# Editing a minibinder against a type I restriction enzyme R protein domain

The binder covers a surface on the N-terminal domain of a type I restriction enzyme R protein: the start of the chain, an exposed strand and a neighboring hydrophobic patch. The starting design, 74 residues long, lays its first strand alongside the target's and sets its second helix against the patch.

Target sequence: MQQLSFPTYEFRFKNSKNKIHIFDQIRKKFILLQPEEWVRQHVVKYLIHQKNYPISLINVEKVLTVNGLKKRYDVIVYNSDGSIELIVECKAPTIPISQATFDQIARYNSALRGNLLMVTNGLQHYYCKMDYEKEKYIFLKDIPPYML

Starting binder sequence: QLTAAEIVHSMDMEQFKIFLKPLLKVMGAEDGDIFVKINPNGVTARAKGEPPSTEEVEKAVEEFLKVMEKLENQ

Folding the sequences together gives this model.
Amino acid sequence: MQQLSFPTYEFRFKNSKNKIHIFDQIRKKFILLQPEEWVRQHVVKYLIHQKNYPISLINVEKVLTVNGLKKRYDVIVYNSDGSIELIVECKAPTIPISQATFDQIARYNSALRGNLLMVTNGLQHYYCKMDYEKEKYIFLKDIPPYML
Amino acid sequence: QLTAAEIVHSMDMEQFKIFLKPLLKVMGAEDGDIFVKINPNGVTARAKGEPPSTEEVEKAVEEFLKVMEKLENQ
């Protein structure tokens, strides 16, 4: 099993219709196990266990309407006031993350006006703070923990 | 020669899916959930609160290798 550059976590699996599924504790259902889902489930565990994000604020595979268009986002974390604190883009581990790819992802997610962006393929992790006034982002060494 | 733990650690995702089926069977948990943690030094798994024995993991790896051999001989 491909080991990711995350802490080790316990995951719940089951065999359903002769296919292995992984439990998603946010969506409260079993999801077909695929490489990107493996990364996404690690992100969820990381946010909860290493960064103390409340489960109730984390959303997975959420569809939002932005400027009349429906867009799907891998992981979104809200603040209690309804604003978006963190957006996470997940890629399968075989997909490299280049500067051009990062810029494209940042622009795709900019319409949500989230405070922080994380992009990961499970082996490489990139974090930035968005600056909408200057139309740029600043790389961080990690996302900050959730502050109550 | 690789140990059972080294074999499990080296699996890609498709191989891991093939491995989970005999592991569920050996643990008597074919209809249930399995909780798995993959460490650098090995794999821990449990169903309904009991971890598998070393012998159970070894049997699951043996069945995995038999399945892989059959697939190679198609």

Every structure and outcome here is a model's informed guess, computed rather than measured. Each candidate is built from the current lead, the best design so far, and compared with it. Residues belong to the binder unless marked as the target's.

## Arg46 to Lys

Arg46, on the second strand, forms a salt bridge with target Glu10. Can lysine stand in?

Prediction: The edit is expected to be harmful and is dropped. The model finds no reliable placement for the binder. Since the charge is unchanged, arginine's longer reach or forked tip may matter.

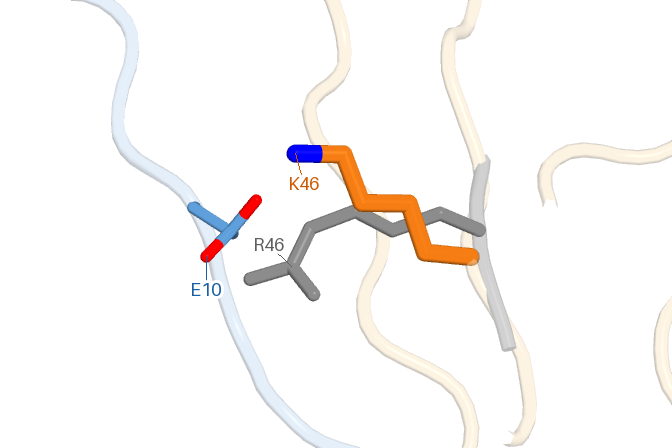
Arg46 to Lys near target Glu10, with the old side chain gray, the new one orange and target residues blue. The close-ups each come from a single predicted structure, whose polar contacts are dashed; only those that persist from model to model count as bonds in the text.

## Leu65 to His

Leu65, in the third helix, has no lasting contact with the target. What does histidine do there?

Prediction: The calculation favors this candidate, which becomes the current lead. His65 makes no steady contact either, though Asn39 gains a hydrogen bond to target Thr8. Any benefit is presumably indirect.

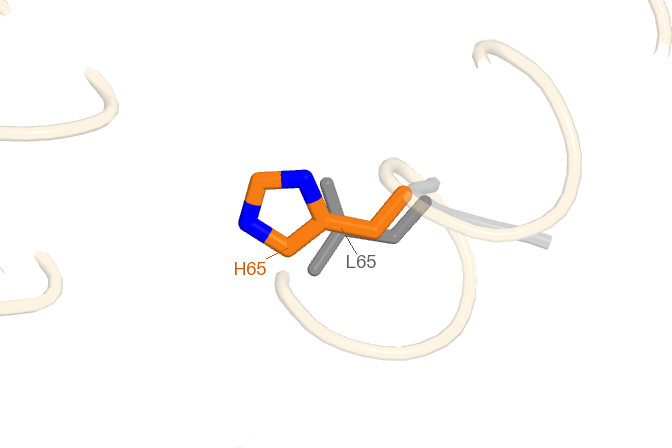
Leu65 to His, with no target residue near enough to show.

## Phe16 to Leu and Lys37 to Arg

Phe16, in the second helix, rests against target Met1 and Phe13. Lys37, on the first strand, lies along target Thr8, Tyr9 and Glu10. What if both are swapped for related residues?

Prediction: Binding is far less likely, by the model, and the pair is discarded. The docking becomes uncertain. Leucine may underfill the aromatic ring's space, but neither edit can be blamed individually.

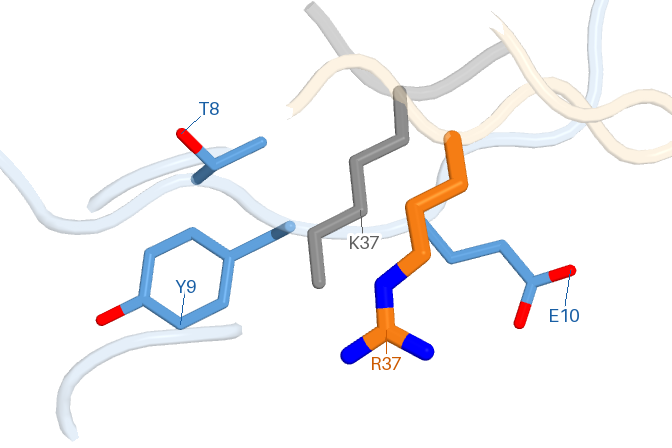
Lys37 to Arg beside target Thr8, Tyr9 and Glu10.

## Val36 to Ala and Asn39 to Val

On the first strand, Val36 pairs its backbone with target Phe11 and touches target Phe13, while Asn39 hydrogen-bonds to target Thr8. How do alanine and valine compare?

Prediction: This candidate is expected to be a much weaker binder and is set aside. No dependable pose emerges. Alanine offers less hydrophobic surface and suits strands less well, a plausible cause, though the edits come together.

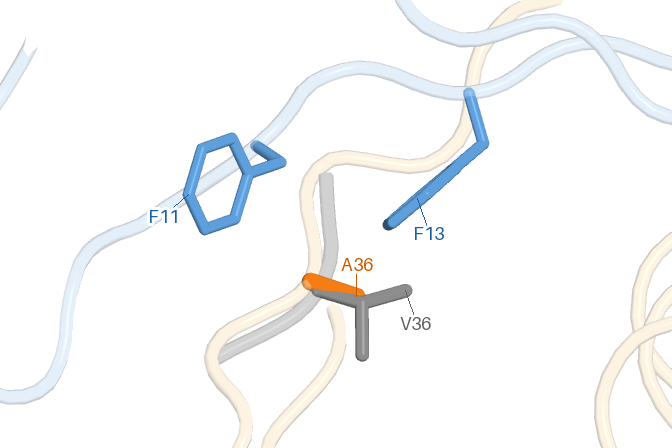
Val36 to Ala with target Phe11 and Phe13.

## Lys17 to Asp

From the second helix, Lys17 lies against target Ile20 and Leu33 and hydrogen-bonds to the latter's backbone. What follows from reversing its charge?

Prediction: The calculation strongly disfavors aspartate, so lysine stays. The model cannot settle on a complex. A short, charged side chain probably makes a poor substitute for lysine's carbon stem against these hydrophobic residues.

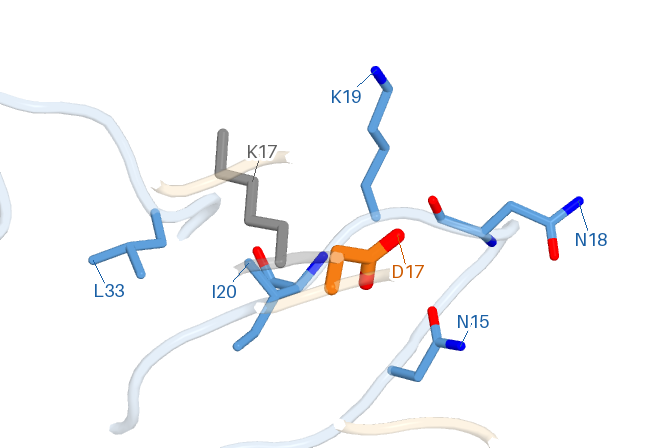
Lys17 to Asp among target Asn18, Ile20 and Leu33.

## Met13 to Ala

Met13, in the second helix, nestles among target Met1, Leu33, Gln34, Pro35 and Trp38. What happens when it is shortened?

Prediction: The edit is predicted to be very harmful and is not kept. The binder's position becomes doubtful, likely because alanine leaves a largely hydrophobic pocket unfilled.

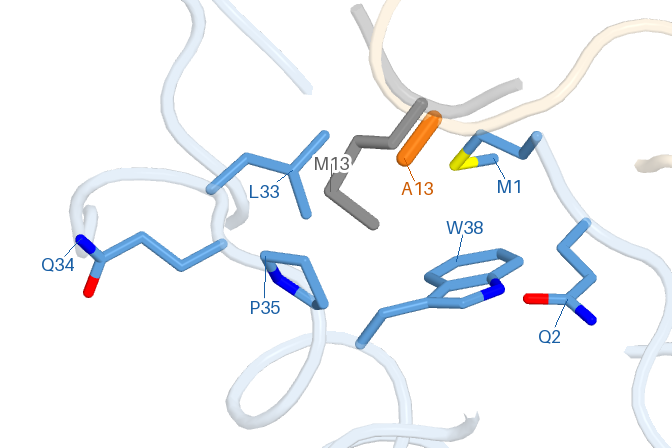
Met13 to Ala with target Met1, Leu33, Pro35 and Trp38.

## Asp33 to Ser

Asp33, in the loop before the first strand, touches target Arg12 and Phe30 and forms a salt bridge with that arginine. How does serine fare?

Prediction: This candidate is more likely to bind, by the model, and becomes the current lead. Ser33 keeps both neighbors and hydrogen-bonds to target Arg12, which now pairs with Asp31. His9 gains contact with target Gln3, while Ile34 stops packing against target Phe13. A small neutral group may sit more comfortably beside the Phe30 ring of the target.

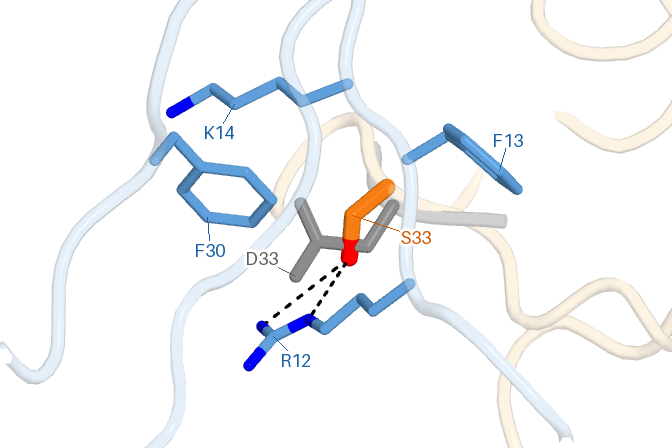
Asp33 to Ser near target Arg12 and Phe30.

## Met13 to Lys and Ile34 to Ala

Met13 fills the pocket by target Pro35 and Trp38, and Ile34, on the first strand, bonds backbone to backbone with target Phe13. What do lysine and alanine bring?

Prediction: A far weaker binder is expected, and neither edit is retained. No convincing arrangement is found. Burying a charge in the pocket is probably costly, but the alanine may contribute too.

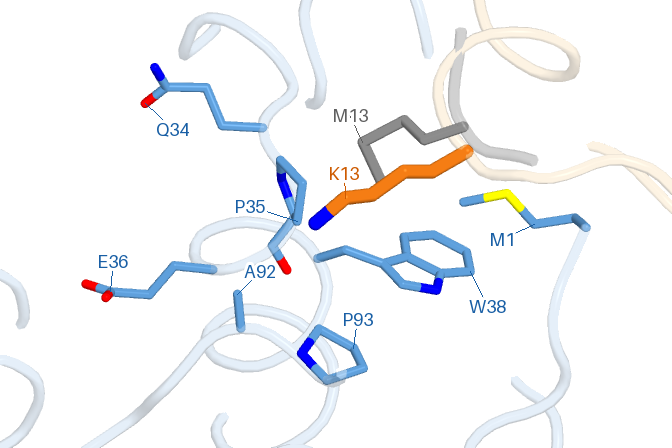
Met13 to Lys, laid onto the earlier design's pose, near target Met1, Pro35 and Trp38.

## Lys17 to Pro

Lys17 spans target Ile20 and Leu33. Can proline take its place in the helix?

Prediction: The model disfavors proline, and the lead stands. Pro17 touches only target Ile20, and Lys21 loses its contact with that residue and its hydrogen bond to the backbone of target Asn18. Proline probably reaches too little of the patch and may distort the helix.

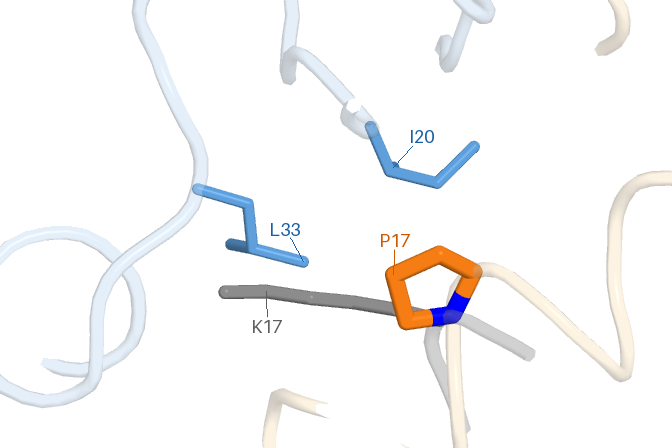
Lys17 to Pro with target Ile20 and Leu33.

## Phe35 to Ala

Phe35, on the first strand, covers target Glu10 and Arg12. How much does its ring matter?

Prediction: Removing it is predicted to be harmless, though no gain, so phenylalanine stays. Ala35 still touches target Glu10. Target Arg12 loses its salt bridge with Asp31 and ends up near the like-charged Arg46. The ring appears dispensable, perhaps because backbone pairing holds the strand.

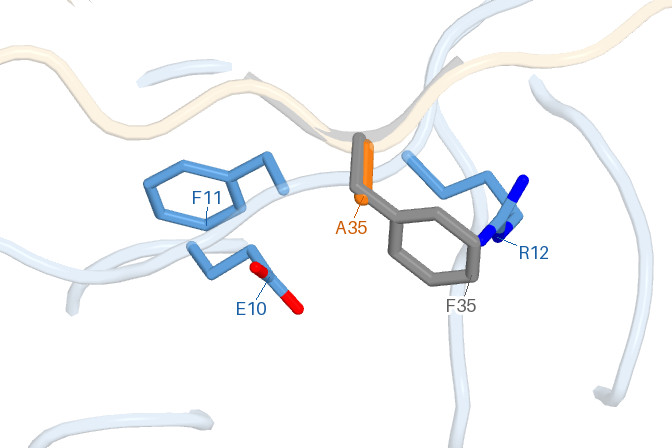
Phe35 to Ala beside target Glu10, Phe11 and Arg12.

## Ile34 to Tyr

Ile34 meets target Phe13 through a backbone hydrogen bond. What would a large aromatic side chain do here?

Prediction: This candidate is much less likely to bind, by the model, and is dropped. Tyr34 keeps the backbone bond, touches target Phe13, Lys14 and Asn15, and hydrogen-bonds to the last. However, Phe16 and Leu20 lose target Phe13, and Lys21 loses its bond to the backbone of target Asn18. The ring seems to wedge the helix away, costing more than it adds.

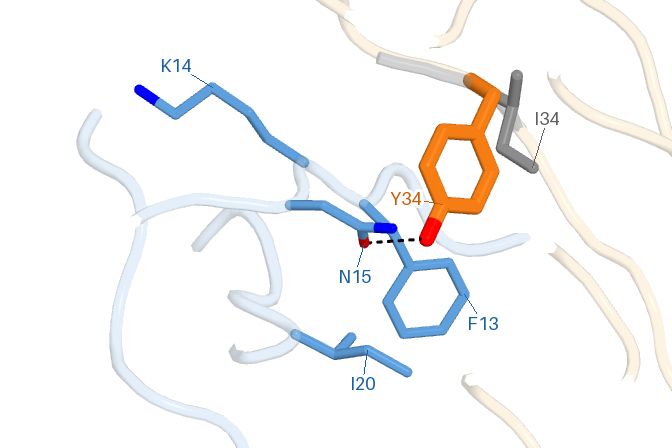
Ile34 to Tyr among target Phe13, Lys14, Asn15 and Ile20.

## Pro40 to Tyr

Pro40, in the loop after the first strand, only grazes target Gln3 and Thr8. How does tyrosine compare?

Prediction: The edit is expected to be harmful, so proline remains. Tyr40 finds no steady partner. Lys21, Leu24 and Asp31 lose contacts with target Ile20, Lys14 and Arg12, respectively. Proline may hold the loop in a shape that positions the rest.

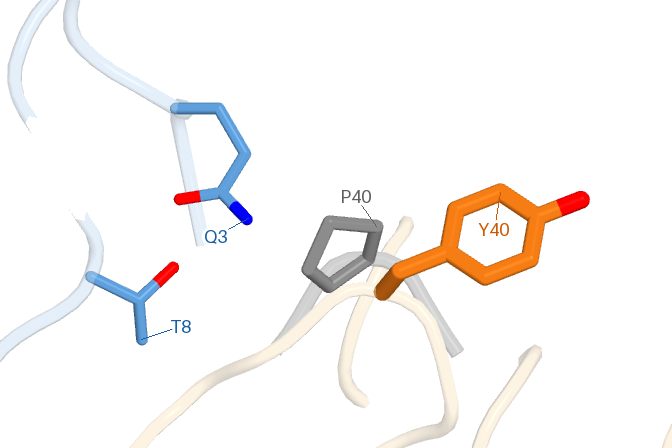
Pro40 to Tyr near target Gln3 and Thr8.

## Arg46 to Met

Arg46 still pairs with target Glu10. What about a long, uncharged replacement?

Prediction: The calculation disfavors methionine, and arginine is kept. Met46 merely brushes target Glu10, and His9 slips off target Gln3. Taken with the lysine result, this suggests that both arginine's charge and its shape count.

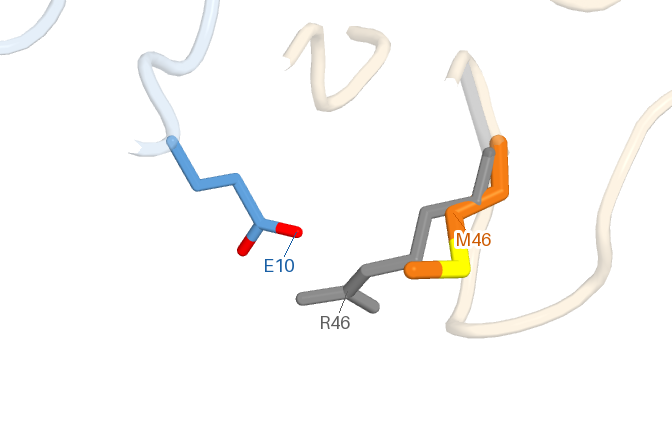
Arg46 to Met with target Glu10.

## Asn39 to Ser

Asn39 hydrogen-bonds to target Thr8. Will a shorter polar residue serve?

Prediction: The candidate is about as likely to bind, by the model, and the lead is unchanged. Ser39 hardly reaches target Thr8, and Lys37 loses target Tyr9. These contacts apparently contribute little.

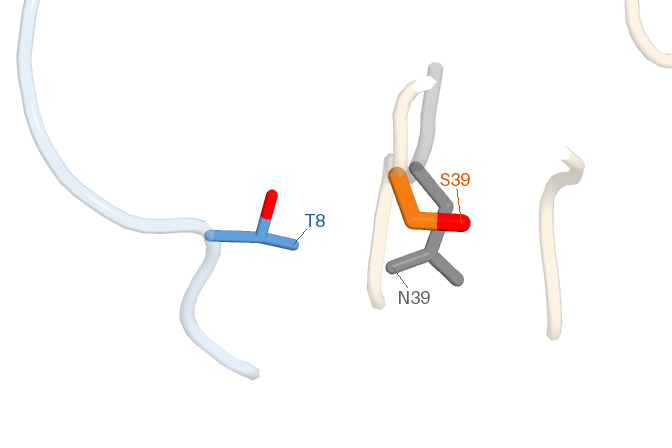
Asn39 to Ser beside target Thr8.

## Lys17 to Trp

Lys17 rests on hydrophobic target Ile20 and Leu33. How does tryptophan suit that setting?

Prediction: It is predicted to be very harmful and is not adopted. Trp17 touches target Met1, Phe13, Leu33 and Trp38 and hydrogen-bonds to the backbone of target Met1. Met13 shifts from target Met1 toward Gln2 and Gln3, while Val8 and His9 lose their hold on target Met1 and Gln3, respectively. The bulky ring seems to take over the pocket and push the binder out of position.

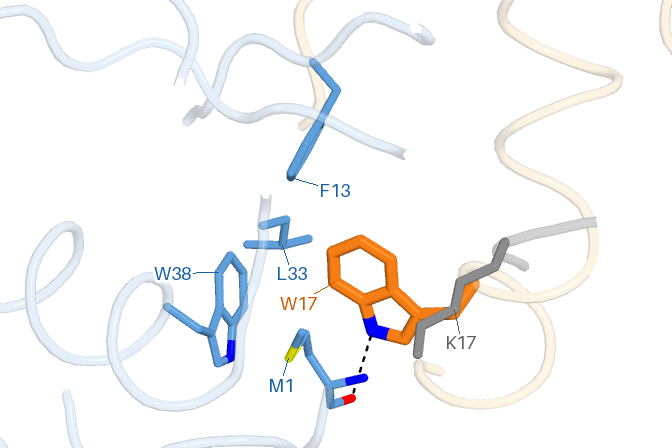
Lys17 to Trp, with the old binder laid onto the new pose, near target Met1, Phe13, Leu33 and Trp38.

## Leu24 to Val

Leu24, in the second helix, touches target Lys14 and Asn15. What does a smaller branched residue change?

Prediction: The calculation has no real preference, so leucine stays. Val24 keeps only target Lys14, suggesting some slack at this edge of the interface.

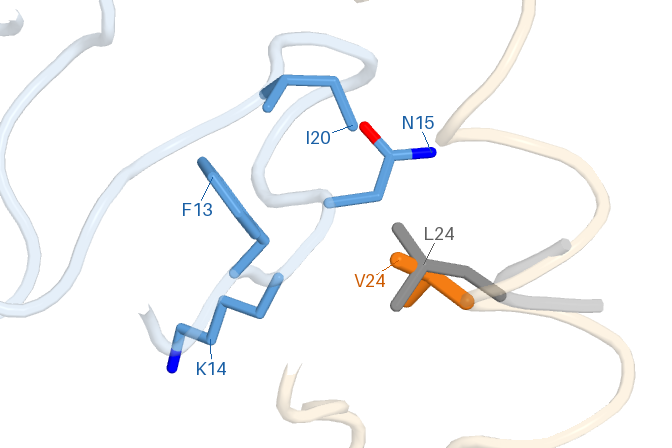
Leu24 to Val near target Lys14 and Asn15.

## Thr54 to Val and Phe64 to Tyr

Both sit in the third helix without steady target contact. What comes of removing a hydroxyl at one and adding one at the other?

Prediction: The pair is expected to be harmless but no improvement, and is left out. Neither new residue engages the target, consistent with mild changes away from the interface.

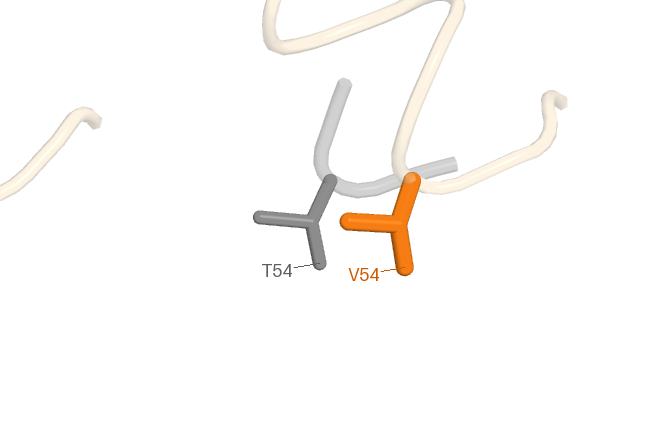
Thr54 to Val, with no target residue within drawing range.

## Pro22 to Ala and Lys70 to Glu

Pro22 is in the second helix and Lys70 in the third, and neither has a lasting target contact. What do alanine and glutamate do?

Prediction: The calculation strongly favors this candidate, making it the current lead. Neither new residue engages the target, and His9, Asp31 and Ile38 lose side-chain contacts with target Gln3, Arg12 and Met1, respectively. The contacts do not explain the gain. Alanine may steady the helix, or glutamate improve the charge balance, but their effects cannot be separated.

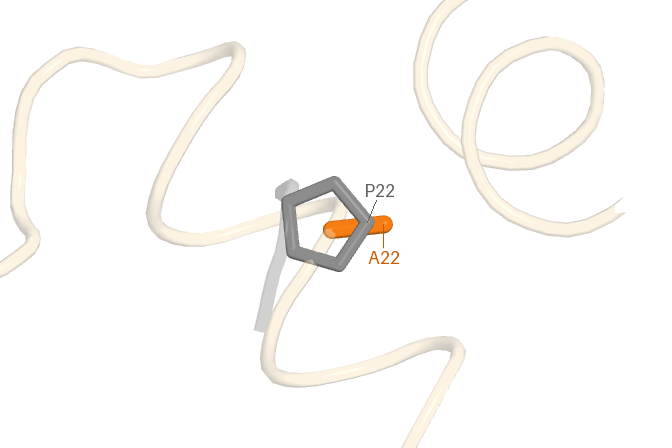
Pro22 to Ala, with no target residue close enough to appear.

## Lys17 to Leu and Phe35 to Tyr

Lys17 touches target Ile20 and Leu33, bonding to the latter's backbone, and Phe35 covers target Glu10 and Arg12. How do leucine and tyrosine perform together?

Prediction: A binder of similar strength is expected, so the lead holds. Both keep their packing partners, though Leu17 lacks the hydrogen bond. Position 17 therefore seems to depend more on a well-sized carbon chain than on charge.

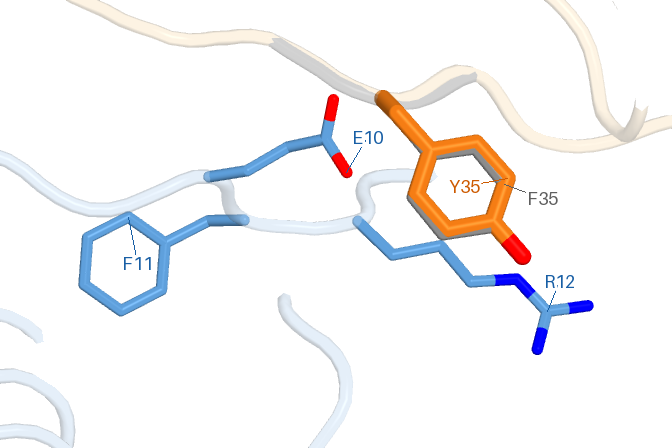
Phe35 to Tyr with target Glu10, Phe11 and Arg12.

## The resulting design

The best design carries Pro22 to Ala, Asp33 to Ser, Leu65 to His and Lys70 to Glu. The model is confident of its interface and rates it far more likely to bind than the starting design.

Its sequence: QLTAAEIVHSMDMEQFKIFLKALLKVMGAEDGSIFVKINPNGVTARAKGEPPSTEEVEKAVEEFHKVMEELENQ

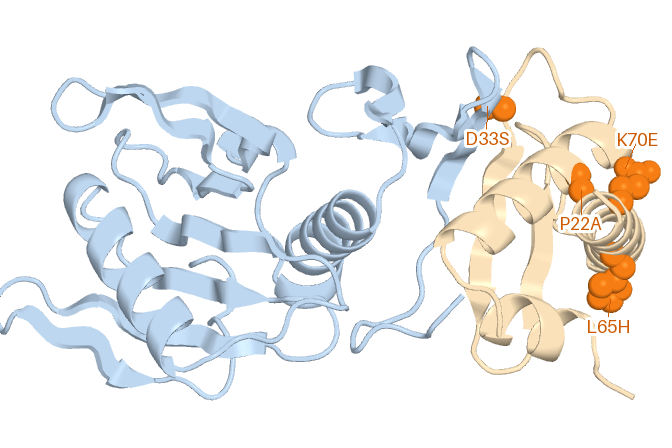
The final complex, with the target pale blue, the binder pale orange and side chains that differ from the start as orange spheres.

## What does this target want from a binder?

The predictions favor a paired strand beside a snugly fitted helix. Ile34 and Val36 bond to the backbone of target Phe13 and Phe11, while Val8, His9 and Met11 hold the backbone of target Met1. Position 13 wants a long hydrophobic side chain for the pocket by target Pro35 and Trp38. Phe16, Leu20 and Val36 cover target Phe13, and Lys21 bonds to target Asn18, though none of these four was edited alone.

Position 17 suits lysine, or apparently leucine, across target Ile20 and Leu33. Arginine is preferred at 46, facing target Glu10, and serine over aspartate at 33. Positions 24, 35 and 39 tolerate smaller residues, and edits away from the interface are worth exploring.

The calculations argue against shrinking Met13, placing aspartate or proline at 17, or replacing Pro40 with tyrosine. They also warn against bulky aromatics at 17 and 34, which make new contacts while displacing established ones.